Reading a nanobody interface on TonB

The nanobody covers a patch of the energy transducer TonB from Dysgonomonas made of several strands, one side of a helix and nearby loops. The surface mixes hydrophobic side chains with charged and polar ones. All structures and binding effects described here are computed, and none is measured.

Target sequence: MRSMFFYLFFYIAIICNAQTNGNVLITTEPMPTYPGGESALYSFIEKNLEYPKSVQKQGIEGQVVVQFNIAPNGEVVNVRIKEGLESSCDSAVVRMVKMMPKWIPVNKNRLSDEFTLPVIFKLKSE

Starting nanobody: QVQLVESGGGLVQVGGSLRLSCVVSGSILDFYTLGWYRQAPGKRREMVADITYVGIETYAGSVKGRFTISRDNAKKTSYLQMNNVKPEDTGVYYCRLLFFREYWGQGTQVTVSS

Co-folded model of the target and the binder:
Amino acid sequence: MRSMFFYLFFYIAIICNAQTNGNVLITTEPMPTYPGGESALYSFIEKNLEYPKSVQKQGIEGQVVVQFNIAPNGEVVNVRIKEGLESSCDSAVVRMVKMMPKWIPVNKNRLSDEFTLPVIFKLKSE
Amino acid sequence: QVQLVESGGGLVQVGGSLRLSCVVSGSILDFYTLGWYRQAPGKRREMVADITYVGIETYAGSVKGRFTISRDNAKKTSYLQMNNVKPEDTGVYYCRLLFFREYWGQGTQVTVSS
Repeated sequence: MRSMFFYLFFYIAIICNAQTNGNVLITTEPMPTYPGGESALYSFIEKNLEYPKSVQKQGIEGQVVVQFNIAPNGEVVNVRIKEGLESSCDSAVVRMVKMMPKWIPVNKNRLSDEFTLPVIFKLKSE
Repeated sequence: QVQLVESGGGLVQVGGSLRLSCVVSGSILDFYTLGWYRQAPGKRREMVADITYVGIETYAGSVKGRFTISRDNAKKTSYLQMNNVKPEDTGVYYCRLLFFREYWGQGTQVTVSS
């Protein structure tokens, strides 16, 4: 019986099993943290994402879905595009993700699980 | 922890309408993309519609003009309005959320009767 997505509190998981009447325990491996948290990450994206001028002039908006892992030393590695928008936008996202500071790793012996990050290209109203 | 709960599935007659809902629970910022995927018997799971947190919508060709995705950020809910349904729309409909990870709901069955 393994139909689950899961979040794991290692210590609490045993206690939860003792008190549940057949509920499936949802566990997940902890993920590295961007320095300053999620708000700092979205501020970084806002400041560092290059929206190509030629793409802006064509009126193209959308998302790029980028995937990557965090190495034990906190470096972003294995950057790849899962869902693209336009080749120059995709390249801009790859460059931006590679500029990130070191993340705070959870497991110093292994790569993190995969991050899947939507990055939005939206024209500003002025 | 993020959880997705779909509702609104059921039986619907050909040409009819059905509205699916997906409620996002958990401590999460609003910077996520919500989507609907479906899986018919014997087929692979396929994209139906996506909506970004800034309101950019994308549709599969097979549903364009018939289905409408929307979201209410205050309620952390995505809606899929299914109009003029066809037998080929039968399947399990899954909510997807993109925010650092890809999250999936358990699915809701839609059955289109002829």

Numbering runs sequentially along each chain, without an antibody scheme. Substituted residues belong to the binder, and the partners they touch belong to the target. Each variant is compared with the working design, the best so far.

1. What does F31Y+F99G+R101M do? Phe31 in CDR1 rests against the target's Tyr42. In CDR3, Phe99 touches Glu38 and Tyr42, while Arg101 lies against Met31 and hydrogen-bonds to the Glu29 backbone. Result: the variant is predicted to bind worse, and the binder shifts. Tyr31 and Met101 keep the contacts with Tyr42 and Met31, but Gly99 only grazes the strand around Leu117. Losing a ring and a hydrogen bond probably costs more than the shift recovers.

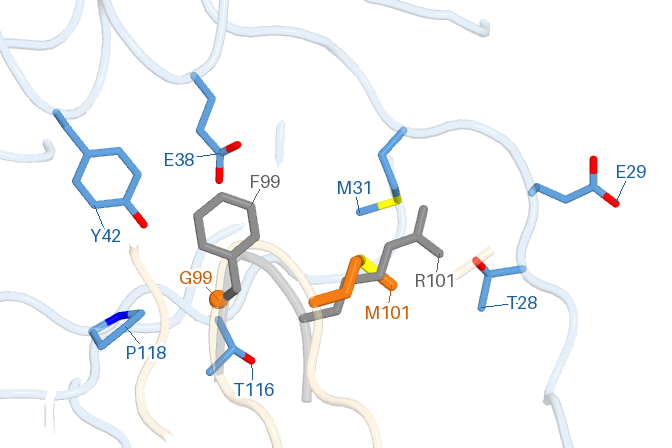
R101M and F99G near the target's Glu29, Met31, Glu38 and Tyr42, with old side chains gray, new ones orange and target residues blue. Dashes in these pictures mark polar contacts in a single prediction; the description keeps to bonds found in a majority of the models.

2. How does Y53S+R96I fare? Tyr53 in CDR2 leans on Ile120, and Arg96 in CDR3 forms a salt bridge with Glu83 while sitting near the like-charged Lys82. Result: a large predicted loss. The variant has no reliable placement, so its contacts cannot be read. Isoleucine cannot pair with Glu83, which may matter, though serine also offers Ile120 less surface.

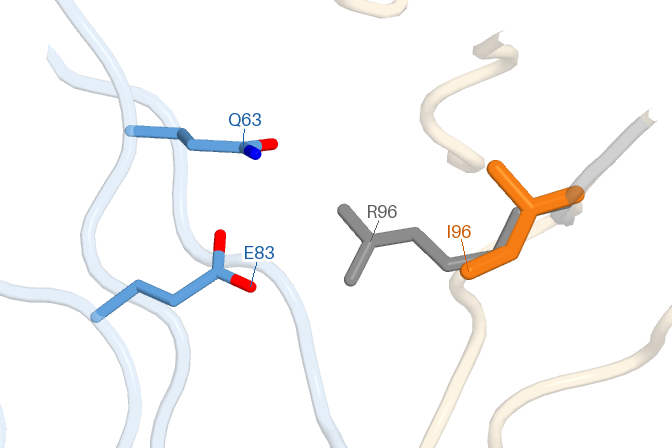
R96I beside the target's Gln63 and Glu83, with the variant laid onto the earlier pose.

3. What follows from L98I+F100L in CDR3? Leu98 touches Val65 and Pro118. Phe100 contacts Glu38, Leu41, Phe115 and Leu117, and its backbone hydrogen-bonds to that of Thr116. Result: this variant scores above the start and becomes the working design. Ile98 adds contact with Thr116, while Leu100 keeps Glu38, Phe115 and the backbone bond. The pair may fit the strand more comfortably, although Leu100 reaches less of the target.

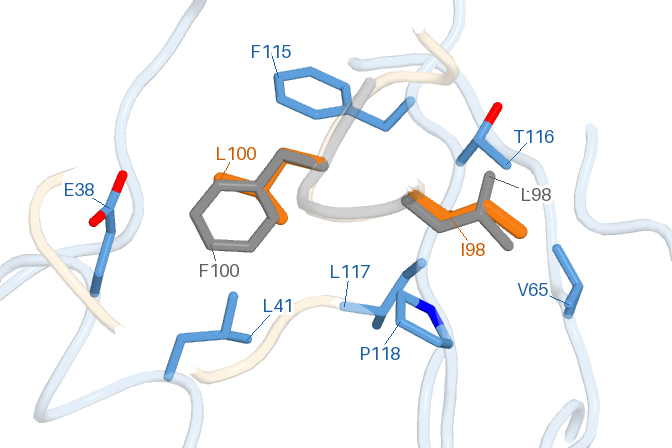
F100L and L98I among the target's Val65, Phe115, Thr116 and Pro118.

4. What happens with R96L+F99L? Arg96 pairs with Glu83, and Phe99 lies against Glu38 and Tyr42 on the helix. Result: the variant ranks far lower. Leu96 finds no lasting partner, Leu99 retains only Tyr42, and the binder's Ile98 leaves Val65. The missing salt bridge and reduced helix coverage are both plausible causes.

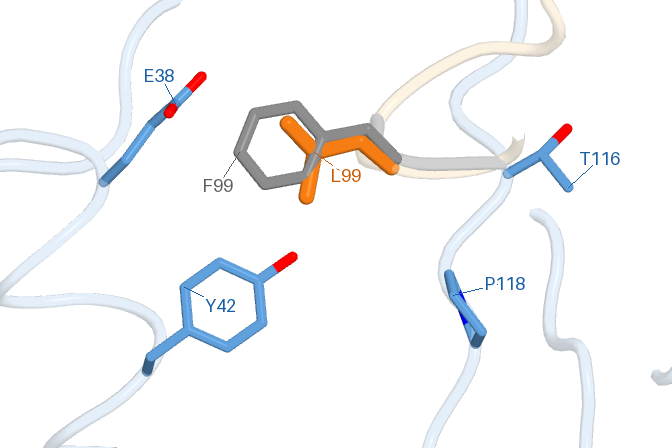
F99L near the target's Glu38, Tyr42, Thr116 and Pro118.

5. Where does I56Y+R101S lead? Ile56 in CDR2 touches Gly62 and Lys122, and Arg101 holds the Glu29 backbone and Met31. Result: predicted binding is much worse, with no dependable pose. Serine is probably too short to do arginine's job, and tyrosine may crowd its site, but there are no trustworthy contacts to check.

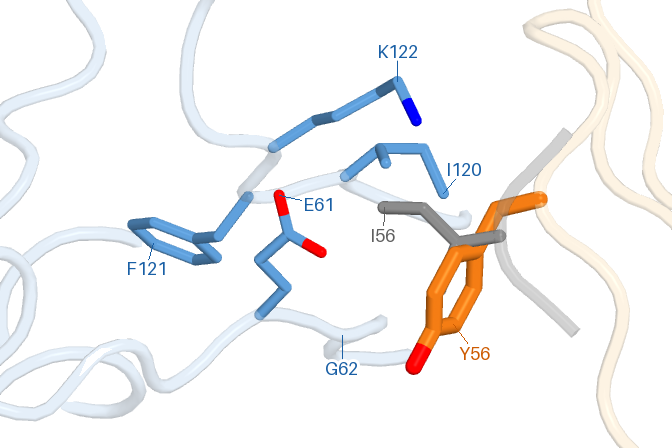
I56Y beside the target's Glu61, Gly62 and Lys122.

6. How does the polar pair I56D+L100Q compare? Ile56 sits against Gly62 and Lys122, while Leu100 touches Glu38 and Phe115. Result: a predicted loss, with a shifted pose. Asp56 makes a salt bridge with Lys122 but also approaches the negative Glu61. Gln100 keeps Phe115 and the backbone bond and reaches Met31, while the binder's Phe99 leaves Tyr42. Repulsion and a polar group on a hydrophobic patch may outweigh the added attraction.

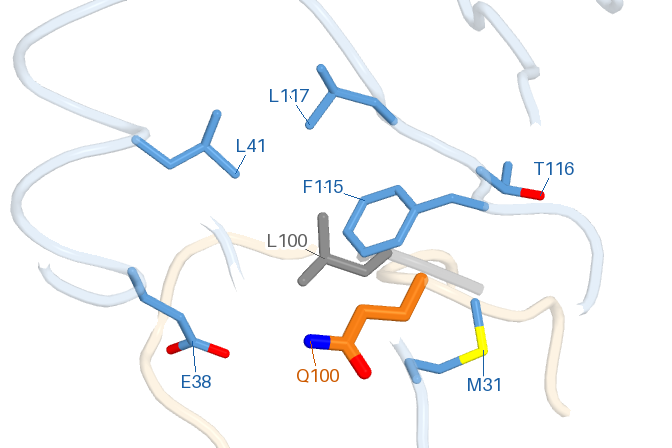
L100Q among the target's Met31, Glu38, Phe115 and Thr116.

7. What is the effect of T33V+R101L? Thr33 in CDR1 touches and hydrogen-bonds to Gln63, and Arg101 bonds to the Glu29 backbone beside Met31. Result: the variant scores far below the working design. Val33 touches Gln63 and Pro118, and Leu101 stays on Met31, but both hydrogen bonds disappear. Valine is nearly threonine's shape, so hydrophobic contact seems a poor replacement for at least one of these bonds.

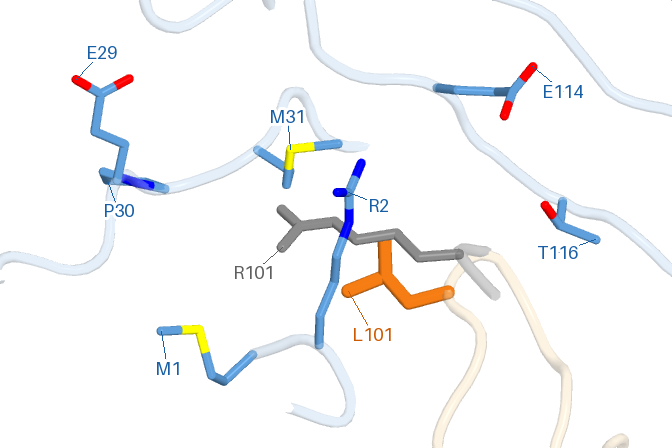
R101L near the target's Glu29, Pro30 and Met31.

8. What comes of F99I+E102D? Phe99 covers Glu38 and Tyr42, and Glu102 in CDR3 forms a salt bridge with Lys82 close to the like-charged Glu83. Result: a large predicted loss, and the binder's position becomes uncertain. Aspartate keeps the charge with less reach, and isoleucine lacks the flat ring. Either could be responsible.

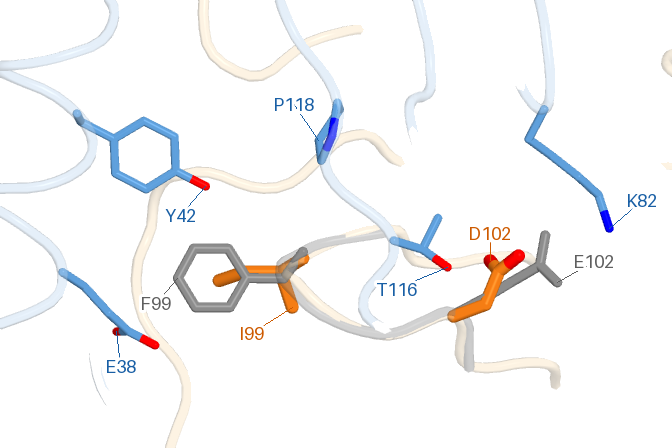
F99I and E102D with the target's Glu38, Tyr42 and Lys82.

9. How does F31V+T52W+E102S turn out? Phe31 touches Tyr42, Thr52 in CDR2 lies against Gln63 and Ile120, and Glu102 pairs with Lys82. Result: the variant ranks lower and docks differently. Trp52 now meets Glu38, Leu41, Trp103 and Phe115, Val31 meets Glu38, Ser39 and Tyr42, and Ser102 has no stable partner. Tryptophan may be too large for the original site.

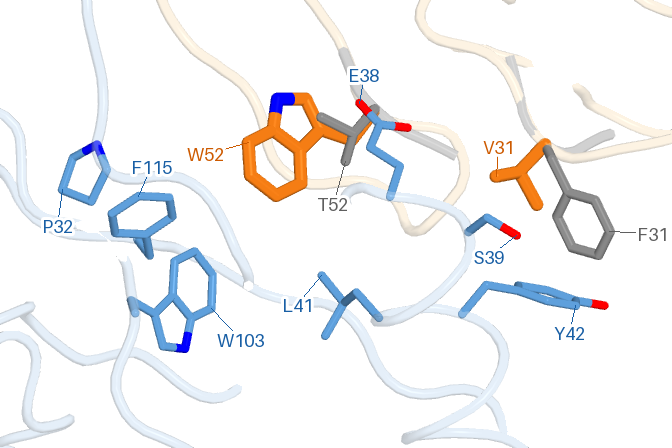
T52W and F31V near the target's Glu38, Tyr42, Trp103 and Phe115, with the old binder laid onto the new pose.

10. What does F31M+F99I bring? Both phenylalanines touch Tyr42, and Phe99 also reaches Glu38. Result: the variant is predicted to bind much worse. Both new side chains still meet Tyr42, joined by the binder's Leu29, but position 99 loses Glu38. Since variant 8 also carries F99I, suspicion falls on that substitution, though it is never tested alone.

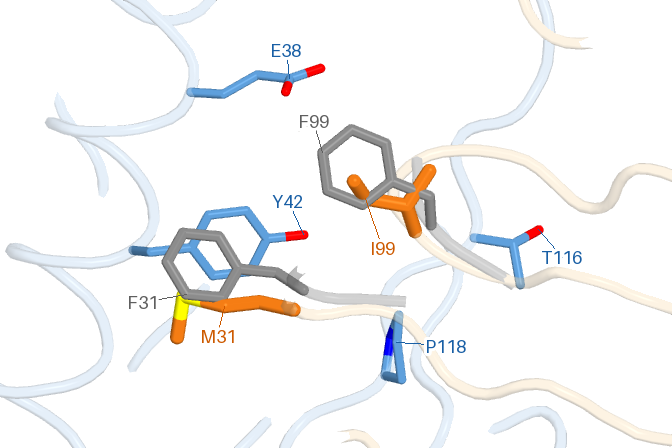
F99I and F31M beside the target's Glu38 and Tyr42.

11. And what about F31L+Y53H? Phe31 rests on Tyr42, and Tyr53 on Ile120. Result: a predicted gain, making this the working design. Leu31 keeps Tyr42, while His53 only brushes Ile120. The contacts do not explain the gain, but they suggest that position 31 can do without a ring.

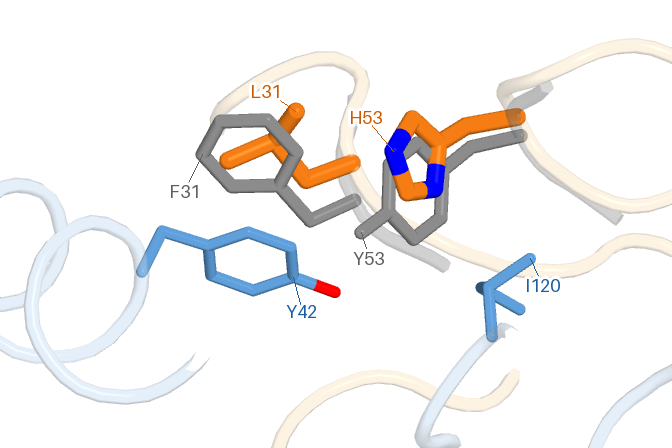
F31L and Y53H with the target's Tyr42 and Ile120.

12. How does L29S+L31K+T58K perform? In CDR1, Leu29 touches Glu38 and Leu31 touches Tyr42, while Thr58 in CDR2 has no regular partner. Result: the variant ranks higher and is carried forward as the working design. Ser29 hydrogen-bonds to Glu38, Lys31 lies against Tyr42, and Lys58 skims Gly84; the binder's Leu100 lets go of Glu38. A hydroxyl plausibly suits the carboxylate better than leucine does, although the credit cannot be divided.

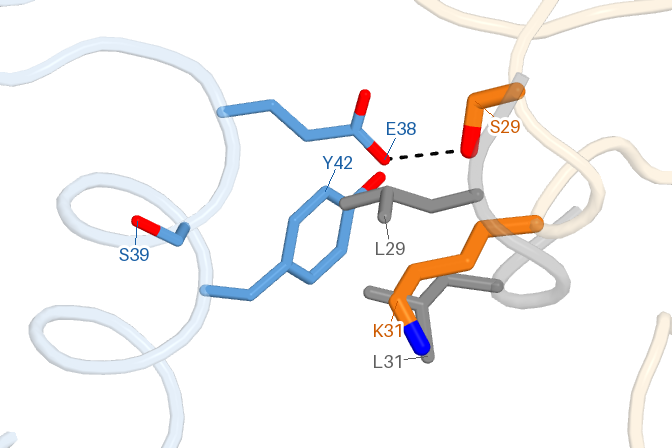
L31K and L29S near the target's Glu38, Ser39 and Tyr42.

13. What happens with K31Y+T33Q+L100M? Lys31 touches Tyr42, Thr33 bonds to Gln63, and Leu100 sits on Phe115 with its backbone bonded to Thr116. Result: it scores far below the working design. Tyr31 keeps Tyr42 and Met100 extends to Leu41 and Leu117. Gln33 touches Gln63 and Pro118 without a hydrogen bond, which suggests that a longer polar side chain cannot reproduce threonine's geometry.

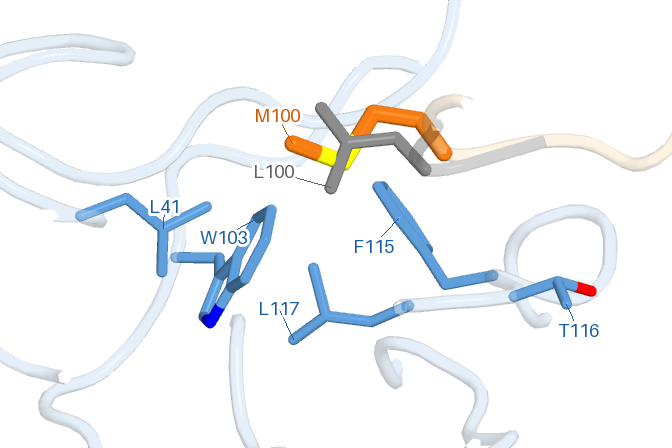
L100M among the target's Leu41, Phe115, Thr116 and Leu117.

14. What does I28T+I98L do? Ile28 in CDR1 has no consistent target contact, and Ile98 touches Val65, Thr116 and Pro118. Result: predicted binding is about the same, so the working design stays. Thr28 also makes no steady contact, and Leu98 gives up only Thr116. Either isomer appears to serve at 98, hinting that F100L matters more in variant 3.

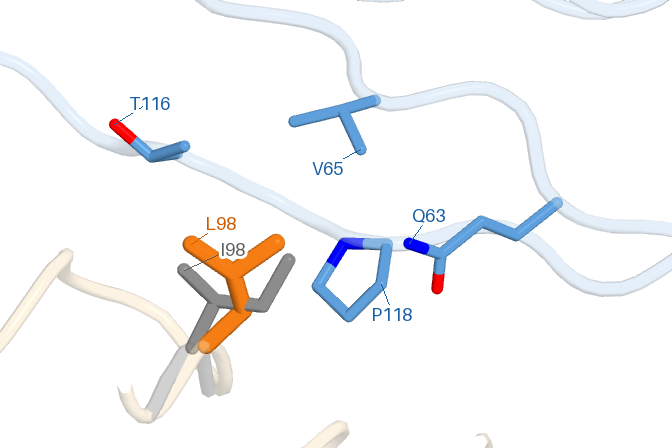
I98L beside the target's Val65, Thr116 and Pro118.

15. How does T33Q+V54W compare? Thr33 bonds to Gln63, and Val54 in CDR2 leans on Lys122. Result: a large predicted loss. Gln33 leaves Gln63 for Pro118 and Ile120, while Trp54 covers Ile120 as well as Lys122. The extra hydrophobic contact apparently cannot make up for the missing hydrogen bond, and its bulk may itself be a burden.

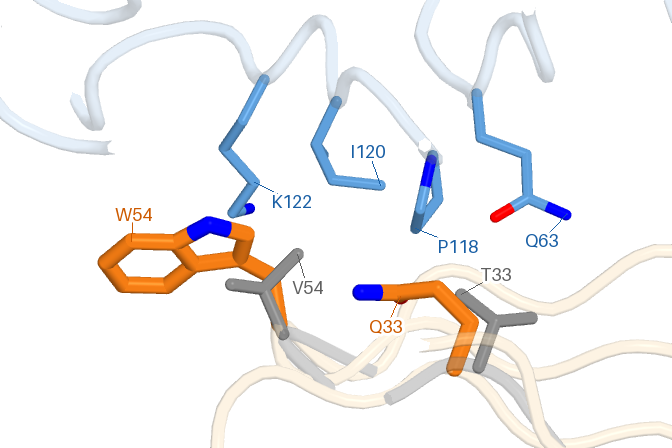
T33Q and V54W with the target's Gln63, Pro118, Ile120 and Lys122.

16. Where does K31W+R101Y+E102N lead? Lys31 touches Tyr42, Arg101 holds the Glu29 backbone and Met31, and Glu102 pairs with Lys82. Result: the variant ranks far lower, and the pose moves. Trp31 meets Ser39 and Tyr42, Tyr101 meets Met31 and Phe115, and Asn102 grazes Thr116. The links to Glu29 and Lys82 vanish, and the target's Glu83 trades the binder's Arg96 and Tyr37 for Lys58. This disrupted polar network is the likely cost.

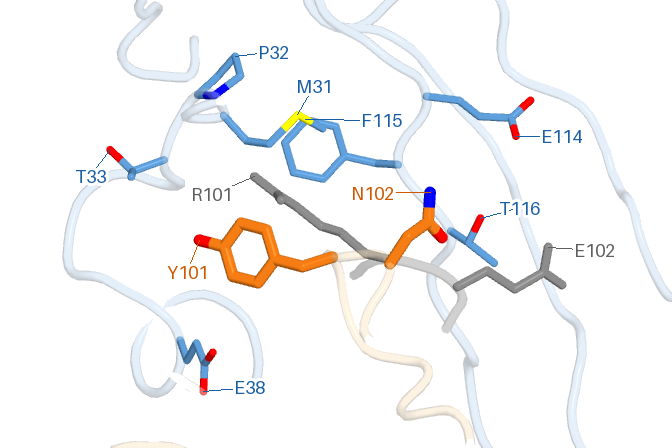
R101Y and E102N near the target's Met31, Phe115 and Thr116.

17. What follows from T33P+V54I? Thr33 hydrogen-bonds to Gln63, and Val54 touches Lys122. Result: predicted binding is much worse. Pro33 touches Gln63 and Pro118 but has no hydroxyl to offer, and Ile54 adds Ile120. The binder shifts, taking Ser29 off Glu38 and both Lys31 and Phe99 off Tyr42. Proline may also distort CDR1.

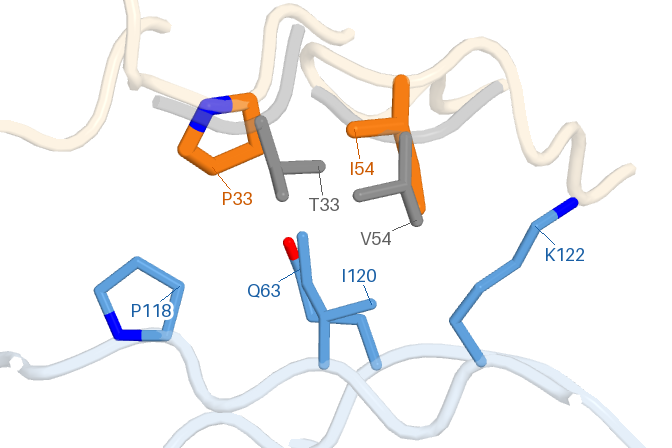
T33P and V54I with the target's Gln63, Pro118, Ile120 and Lys122.

18. How does T52Y+Y103L fare? Thr52 lies against Gln63 and Ile120, while Tyr103 in CDR3 has no lasting target contact. Result: the variant scores below the working design. Tyr52 keeps both partners, adds Gly62 and bonds to the Gln63 backbone, and Leu103 brushes Leu25. Other CDR2 contacts form, but the binder's Tyr37 loses its bond to Glu83 and Ile56 leaves Gly62. The contacts give no clear explanation for the loss.

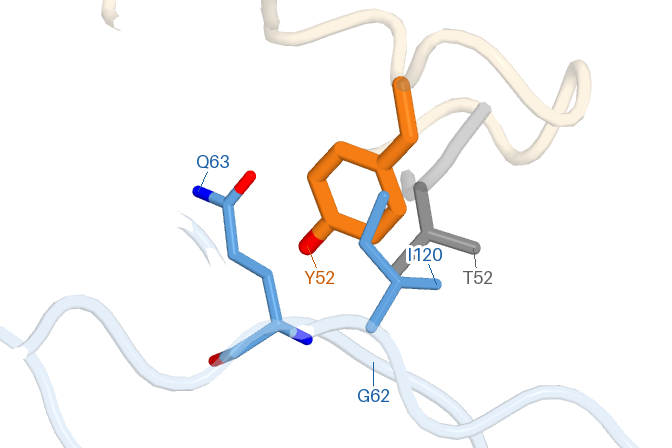
T52Y beside the target's Gly62, Gln63 and Ile120.

The best design is variant 12, which carries L29S+F31K+Y53H+T58K+L98I+F100L relative to the start. It is predicted to bind far better than the starting nanobody, and its interface is modelled with confidence.

Final sequence: QVQLVESGGGLVQVGGSLRLSCVVSGSISDKYTLGWYRQAPGKRREMVADITHVGIEKYAGSVKGRFTISRDNAKKTSYLQMNNVKPEDTGVYYCRLIFLREYWGQGTQVTVSS

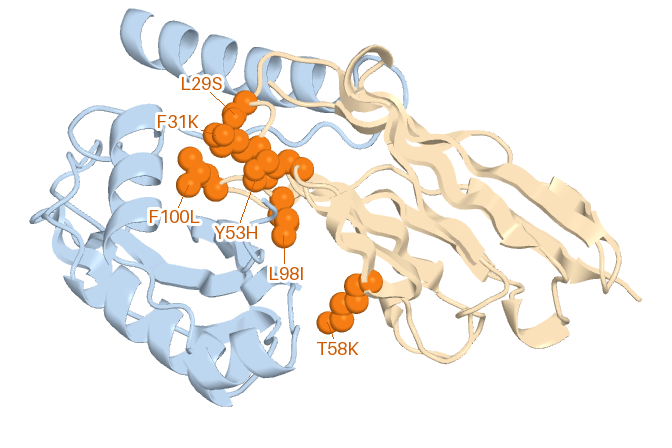
The whole final complex, with the target pale blue, the binder pale orange and side chains that differ from the start as orange spheres.

What does this target want from a binder? The predictions favor a hydrophobic CDR3 core: isoleucine or leucine at 98 against Val65 and Pro118, phenylalanine at 99 across Glu38 and Tyr42, and leucine at 100 on Phe115, with its backbone bonded to Thr116. Around that core they favor precise polar pairings. The binder's Thr33 bonds to Gln63, Arg96 and framework Tyr37 to Glu83, Arg101 to the Glu29 backbone, and Glu102 to Lys82. At the helix, the best design places a hydroxyl at 29 toward Glu38 and accepts lysine at 31 against Tyr42.

In CDR2, the predictions favor keeping the compact Thr52, Val54 and Ile56 along the target's Gly62, Gln63, Ile120 and Lys122. They argue against large rings at those positions and against trading a hydrogen bond or salt bridge for more hydrophobic contact. Every variant that replaces the binder's Thr33, Arg96, Phe99, Arg101 or Glu102 ranks lower, though substitutions always come in groups, so each position's share remains an inference.